A binder for the DUF402 domain-containing protein from Mucilaginibacter faces a chemically mixed site. Nonpolar side chains lie among lysines, acidic residues and loop backbone, so covering the greasy parts risks cutting polar groups off from water.

Target sequence: MIYPISYKEIDPNIEFYSEVITLHHEAEQYLDSFIWCKAIKKSYLYTNIGKVFCIFLFEIENISSPKDCFLWVVVGDIPTIYLDTFGPKTTVEVLEDYVNLSQDWINHIKNGQSVNDCYPFNAKPTVELAELLEKKISFMRATLINNIEEIVFKIPS

The starting design is a helical minibinder of 87 residues: MDLRQFALDAVRKMLKKARADPNNERLQRLRIKIIVAMIKYFLKEEGTDPDVKAIAEKYKEMLDNPEKLSFEEVEALFDTIYDLYNQ

Modelled complex:
């Protein structure tokens, strides 16, 4: 299995990919919720671990910024975010940003502070979810970031 | 869900990924390294359970030398852990 994989090339009849297809649909619904995301043109699976998470790269039609047409989406059994491709350039950098941004979000919630000034996560900011998410990101940092294959963003041809 | 189920599911999915693409030796080595890291993390977090502690002690050499492990050995180790929690 060689990443990135164009989503259109994923065979829906292979059991291994059934969770990827589910999470891709969730990522599409998430992006469709933004008025500046006029259309999703193409997408690519950069890495995943079943439903634990997927990292997708989406090529979109962006009304607000027509030249800004690529987005990372992190989705799974963790709250969804998008990141622009001007910041993180690799799957490892995407995961590092996820962990750092979510830790800030978690800390605000646990301290009884508003998340309005935090990076927005697609989840209710409850103490219960923050405590569970903190355990999940600690696991991901300890096991994945130093070991996972680093896939570099390249503008698709 | 608690961290236990999240971590066990992550290992299971990495094993499924490795089984689906067995012929790339470099990727299989990376996958085994990740799976062992996940198992070690799980055993440490559950380390007050005497059954978990016994598994950690019994398999310490394997866990400390992931480069020497076959996929089948890692799969068998995970099955032992999984059976503790899925009666």

All structures and outcomes here are computed predictions, and none comes from an assay. The binder meets the target with helices 1 and 2. Each round makes one substitution in the working design, the best variant so far.

## Round 1: D2→S

Q: Is predicted binding weaker or stronger with D2→S?

A: Stronger. Binder position 2 lies in the loop before helix 1, and both aspartate and serine only graze target L132. Elsewhere, binder M1 gains contact with target D77, while binder D21 stops resting against target M1. Removing a negative charge may help the binder's N-terminus settle near the acidic D77. The substitution is kept.

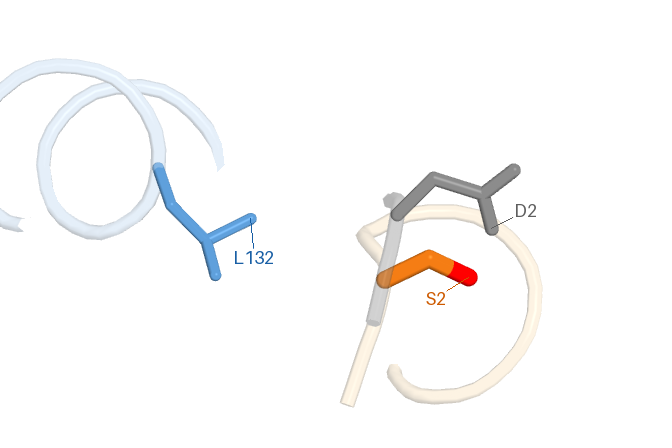
D2→S beside target L132, with the old side chain in gray, the new one in orange and target residues in blue. In every panel, a dashed line is a polar contact in that particular model; the text goes by what most predictions agree on, which may be fewer bonds.

## Round 2: A10→I

Q: Does A10→I undermine what the working design already does well?

A: Yes, predicted binding is far weaker. Binder A10, in helix 1, lies against target F139. With isoleucine, the binder cannot be placed reliably, so there are no new contacts to inspect. A likely explanation is that a methyl group fits here and a larger, branched side chain holds the helix away. A10 stays.

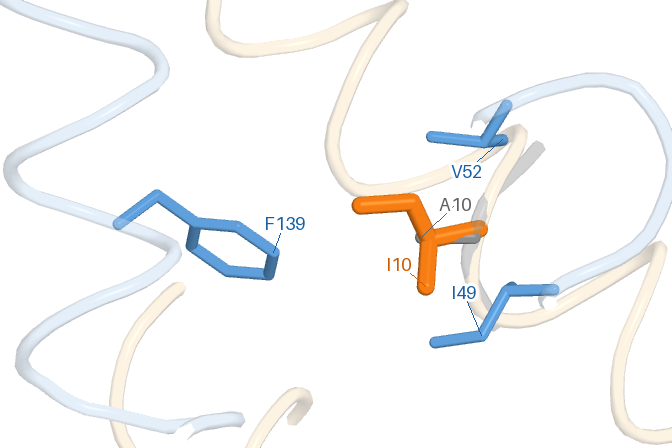
A10→I with target I49, V52 and F139.

## Round 3: F71→L

Q: How should the F71→L variant rank against the working design?

A: Above it in predicted binding. Binder position 71 is in helix 4, and neither side chain makes lasting contact with the target. Binder K17 loses its packing against target Y3, which does not explain the gain. An effect on the binder's own fold is possible. L71 is carried forward.

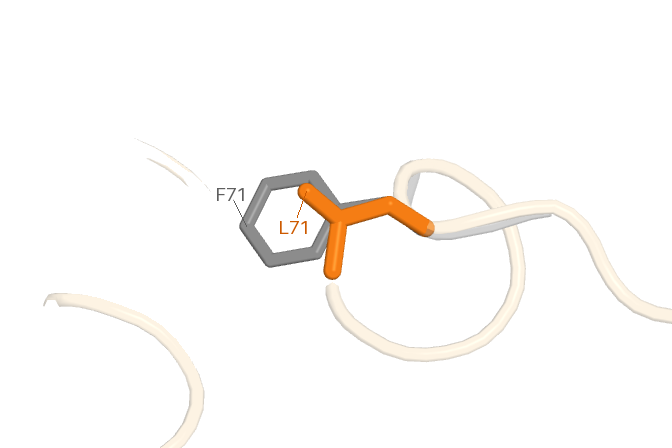
F71→L, with no target residue near enough to draw.

## Round 4: K33→H

Q: Where does the K33→H variant stand relative to the working design?

A: Far behind it in predicted binding. Binder K33, in helix 2, rests against target N147, and histidine loses that contact. Binder K17 also trades its hydrogen bond to target Y3 for packing. Lysine's long, flexible chain probably spans a gap that the shorter, stiffer histidine cannot. K33 stays.

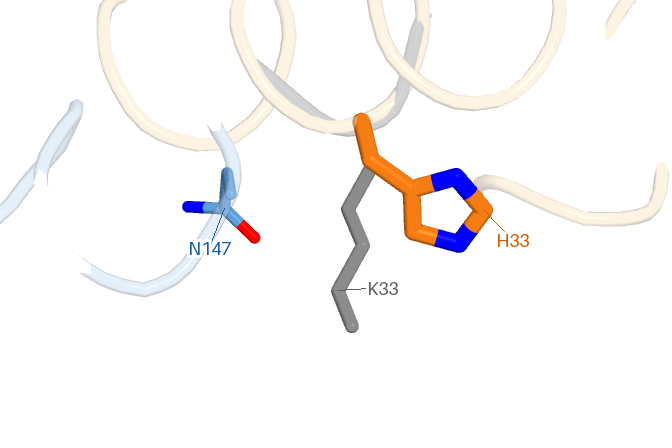
K33→H with target N147.

## Round 5: K13→A

Q: Is the binder with K13→A expected to bind more weakly or more strongly?

A: Much more strongly, by prediction. Binder K13, in helix 1, forms a salt bridge with target E19 and touches target I49 and G50. Alanine keeps only the I49 contact, but its neighbours gain. Binder D9 pairs with target K51 and no longer sits near the like-charged E19. Binder K17 and A20 come to rest against target N48 and F16, respectively.

The small side chain seems to let the whole helix seat better, which can be worth more than one salt bridge. A13 joins the working design.

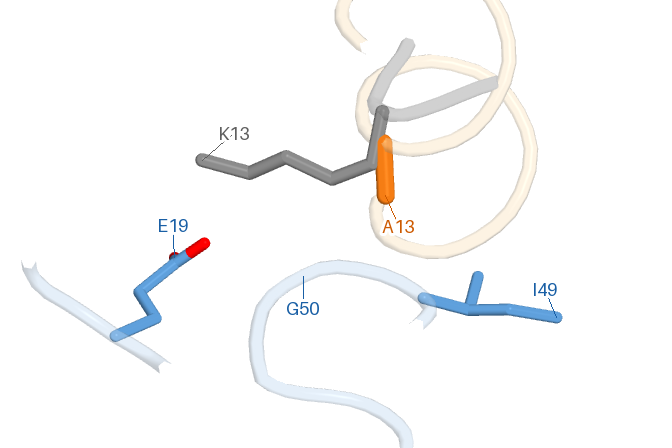
K13→A with target E19, I49 and G50.

## Round 6: R26→I

Q: Does R26→I undermine the working design's hold on the target?

A: No, predicted binding keeps pace. Binder R26, in helix 2, forms a salt bridge with target E149 in the starting design, but by now it only brushes that residue. Isoleucine makes no persistent contact, so there is apparently little to lose. R26 is retained.

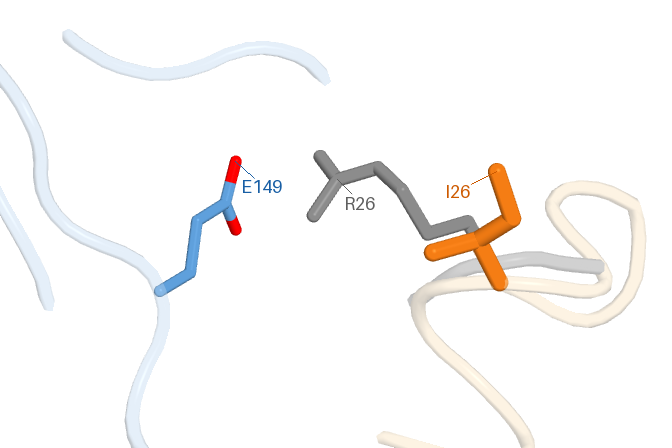
R26→I with target E149.

## Round 7: M14→V

Q: How should the M14→V variant rank against the working design?

A: Level with it in modelled binding. Methionine and valine both meet target I49 from binder helix 1, although binder I34 loses contact with target I148 in the variant. Either nonpolar side chain seems adequate to cover I49. M14 stays.

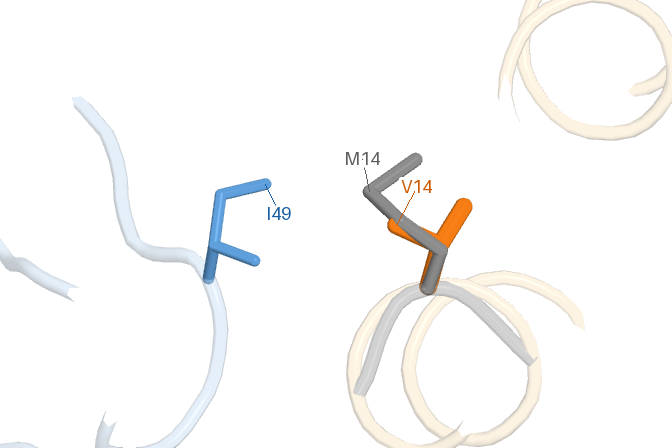
M14→V with target I49.

## Round 8: A37→S

Q: Where does A37→S leave the binder relative to the working design?

A: Level with it in predicted binding. Binder A37, in helix 2, sits against target T143, and serine does the same. Serine is only a little larger and its hydroxyl gains no hydrogen bond to the target, which may be why little changes. A37 stays.

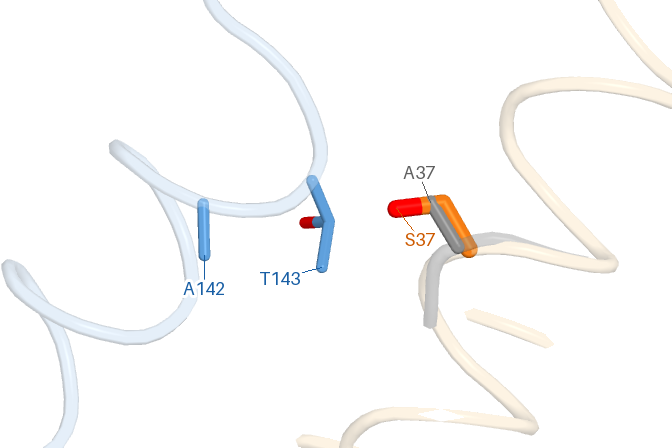
A37→S with target A142 and T143.

## Round 9: L30→N

Q: Does L30→N make predicted binding weaker or stronger?

A: Neither. Binder L30, in helix 2, has only marginal contact with target N147, whereas asparagine forms a hydrogen bond to that residue's backbone. Meanwhile, binder I34 loses contact with target I148. The new bond may merely repay the lost packing and the cost of taking an amide out of water. L30 is retained.

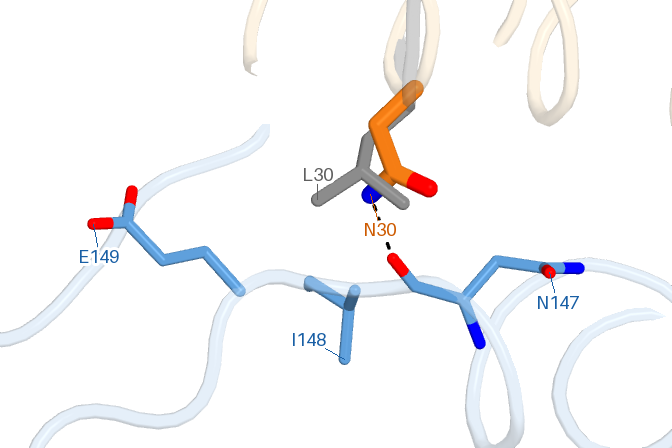
L30→N with target N147, I148 and E149.

## Round 10: S2→N

Q: Does S2→N undermine what the working design does well?

A: No, it keeps pace in predicted binding. Asparagine in this binder loop skims target L132 just as serine does, and binder K17 loses its packing against target N48 at no evident cost. The tie fits the idea that shedding aspartate's charge matters more than which neutral polar residue replaces it. S2 stays.

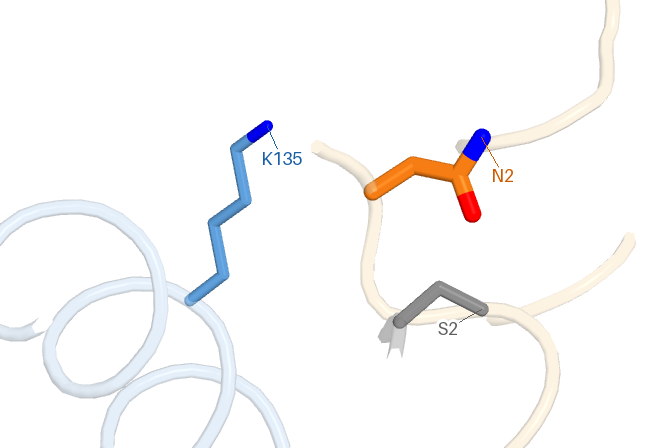
S2→N with target K135, the old binder laid onto the new pose.

## Round 11: L3→D

Q: How should the L3→D variant rank against the working design?

A: Below it in predicted binding. Binder L3, in helix 1, lies along target K135. Aspartate keeps that contact and adds a salt bridge, so the contacts alone do not explain the decline. Leucine may better suit the hydrocarbon stem of the lysine, while an exposed charge pair often gains little in water. L3 stays.

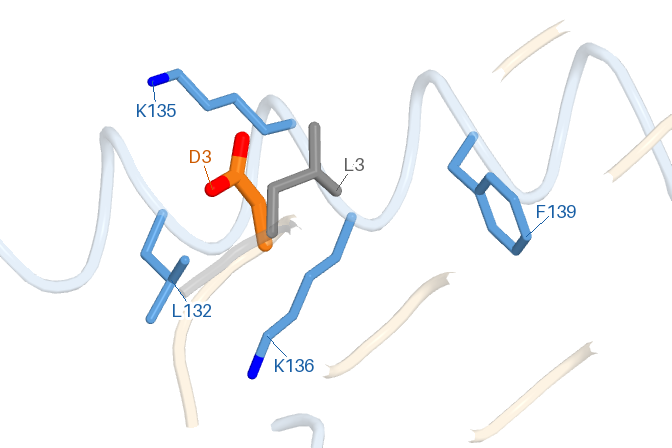
L3→D with target L132, K135, K136 and F139.

## Round 12: Y41→D

Q: Where does the Y41→D variant stand relative to the working design?

A: Far behind it in computed binding. Binder Y41, in helix 2, covers target S138, F139, A142 and T143, and aspartate holds none of them. Helix 1 is affected too: binder D9 loses its packing and salt bridge with target K51, and binder M14 leaves target I49, although binder L3 gains target K136. The broad aromatic ring probably steadies the whole binder in a way that a short, charged side chain cannot. Y41 stays.

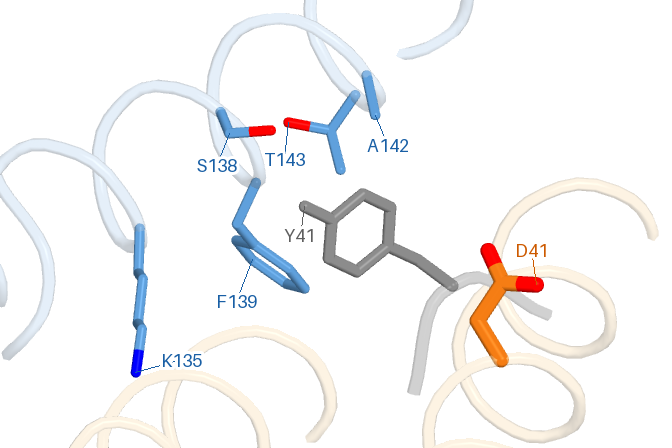
Y41→D with target K135, S138, F139, A142 and T143.

## Round 13: F6→Y

Q: Is predicted binding weaker or stronger with F6→Y?

A: Weaker. Binder F6, in helix 1, nestles among target V52, D77, I78, K136, F139 and M140. Tyrosine adds a hydrogen bond to the V52 backbone and keeps these contacts except for M140. The hydroxyl may shift the ring or be costly to bury in a largely nonpolar pocket. F6 stays.

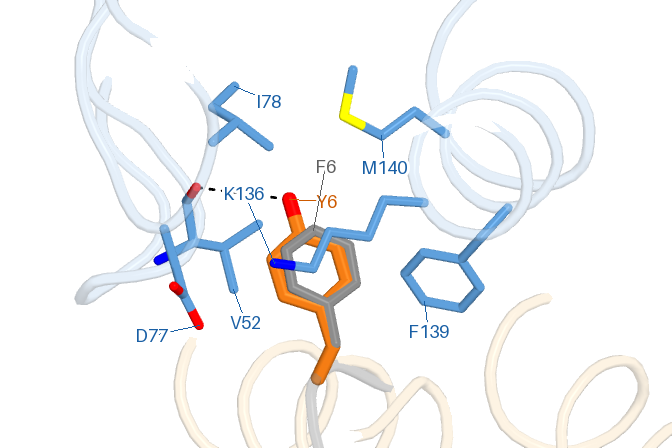
F6→Y with target V52, D77, I78, K136, F139 and M140.

## Round 14: K44→Q

Q: Does K44→Q undermine the working design?

A: No, modelled binding is about the same. Neither lysine nor glutamine at this position in binder helix 2 engages the target consistently, so the lost charge probably matters little to the interface. K44 is retained.

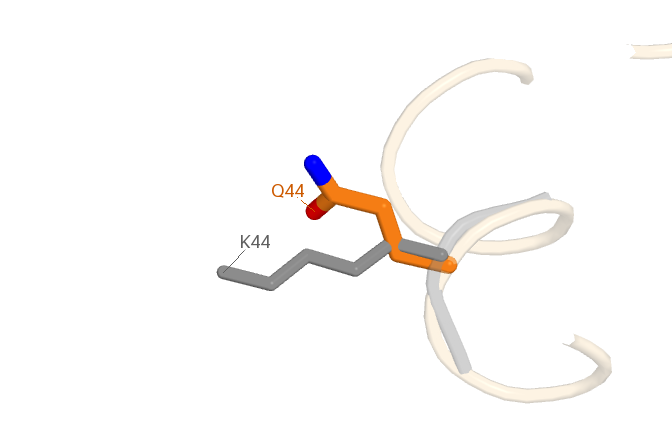
K44→Q, with no target residue near enough to draw.

## Round 15: A20→G

Q: How should the A20→G variant rank against the working design?

A: Below it in predicted binding. Binder A20, in helix 1, sets its methyl group against target F16, and glycine loses that contact. Packing also disappears between binder K17 and target N48, and between binder D21 and target M1, a contact the working design has regained. Besides removing the methyl, glycine may loosen this end of the helix. A20 stays.

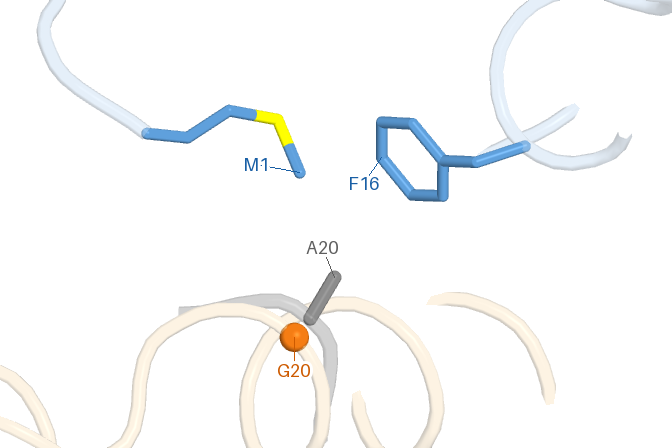
A20→G with target M1 and F16.

## The resulting design

The best design is the one from round 5, which carries D2→S, F71→L and K13→A. It ranks far above the start in predicted binding, and its interface is modelled with confidence.

Final sequence: MSLRQFALDAVRAMLKKARADPNNERLQRLRIKIIVAMIKYFLKEEGTDPDVKAIAEKYKEMLDNPEKLSLEEVEALFDTIYDLYNQ

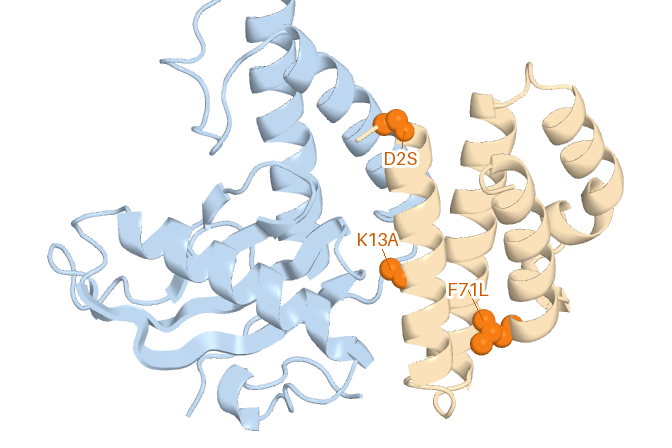
The final complex, with the target in pale blue, the binder in pale orange and the side chains that differ from the start as orange spheres.

## What this target wants

The predictions favor a binder that surrounds target F139 from both helices, using F6, A7, A10, M38 and Y41. Binder position 6 does better with phenylalanine than with tyrosine, and position 41 does far better with an aromatic ring than with aspartate. Around this centre, the favored pairings are binder L3 along target K135 and the long binder K33 against target N147.

Along helix 1, the predictions favor alanine at binder positions 10, 13 and 20, facing target F139, I49 and F16. With that arrangement, binder D9 pairs with target K51, and binder K17 hydrogen-bonds to target Y3 and the N48 backbone. Away from the main contacts, a neutral polar residue is preferred at binder position 2 and leucine at 71. Binder positions 14, 26, 30, 37 and 44 tolerate the one alternative tried at each.

In the binder, the predictions argue against bulk at 10, lysine at 13, glycine at 20, histidine at 33 and aspartate at 2, 3 or 41. They also give no reason to trade a well-fitted nonpolar side chain for an extra hydrogen bond or salt bridge.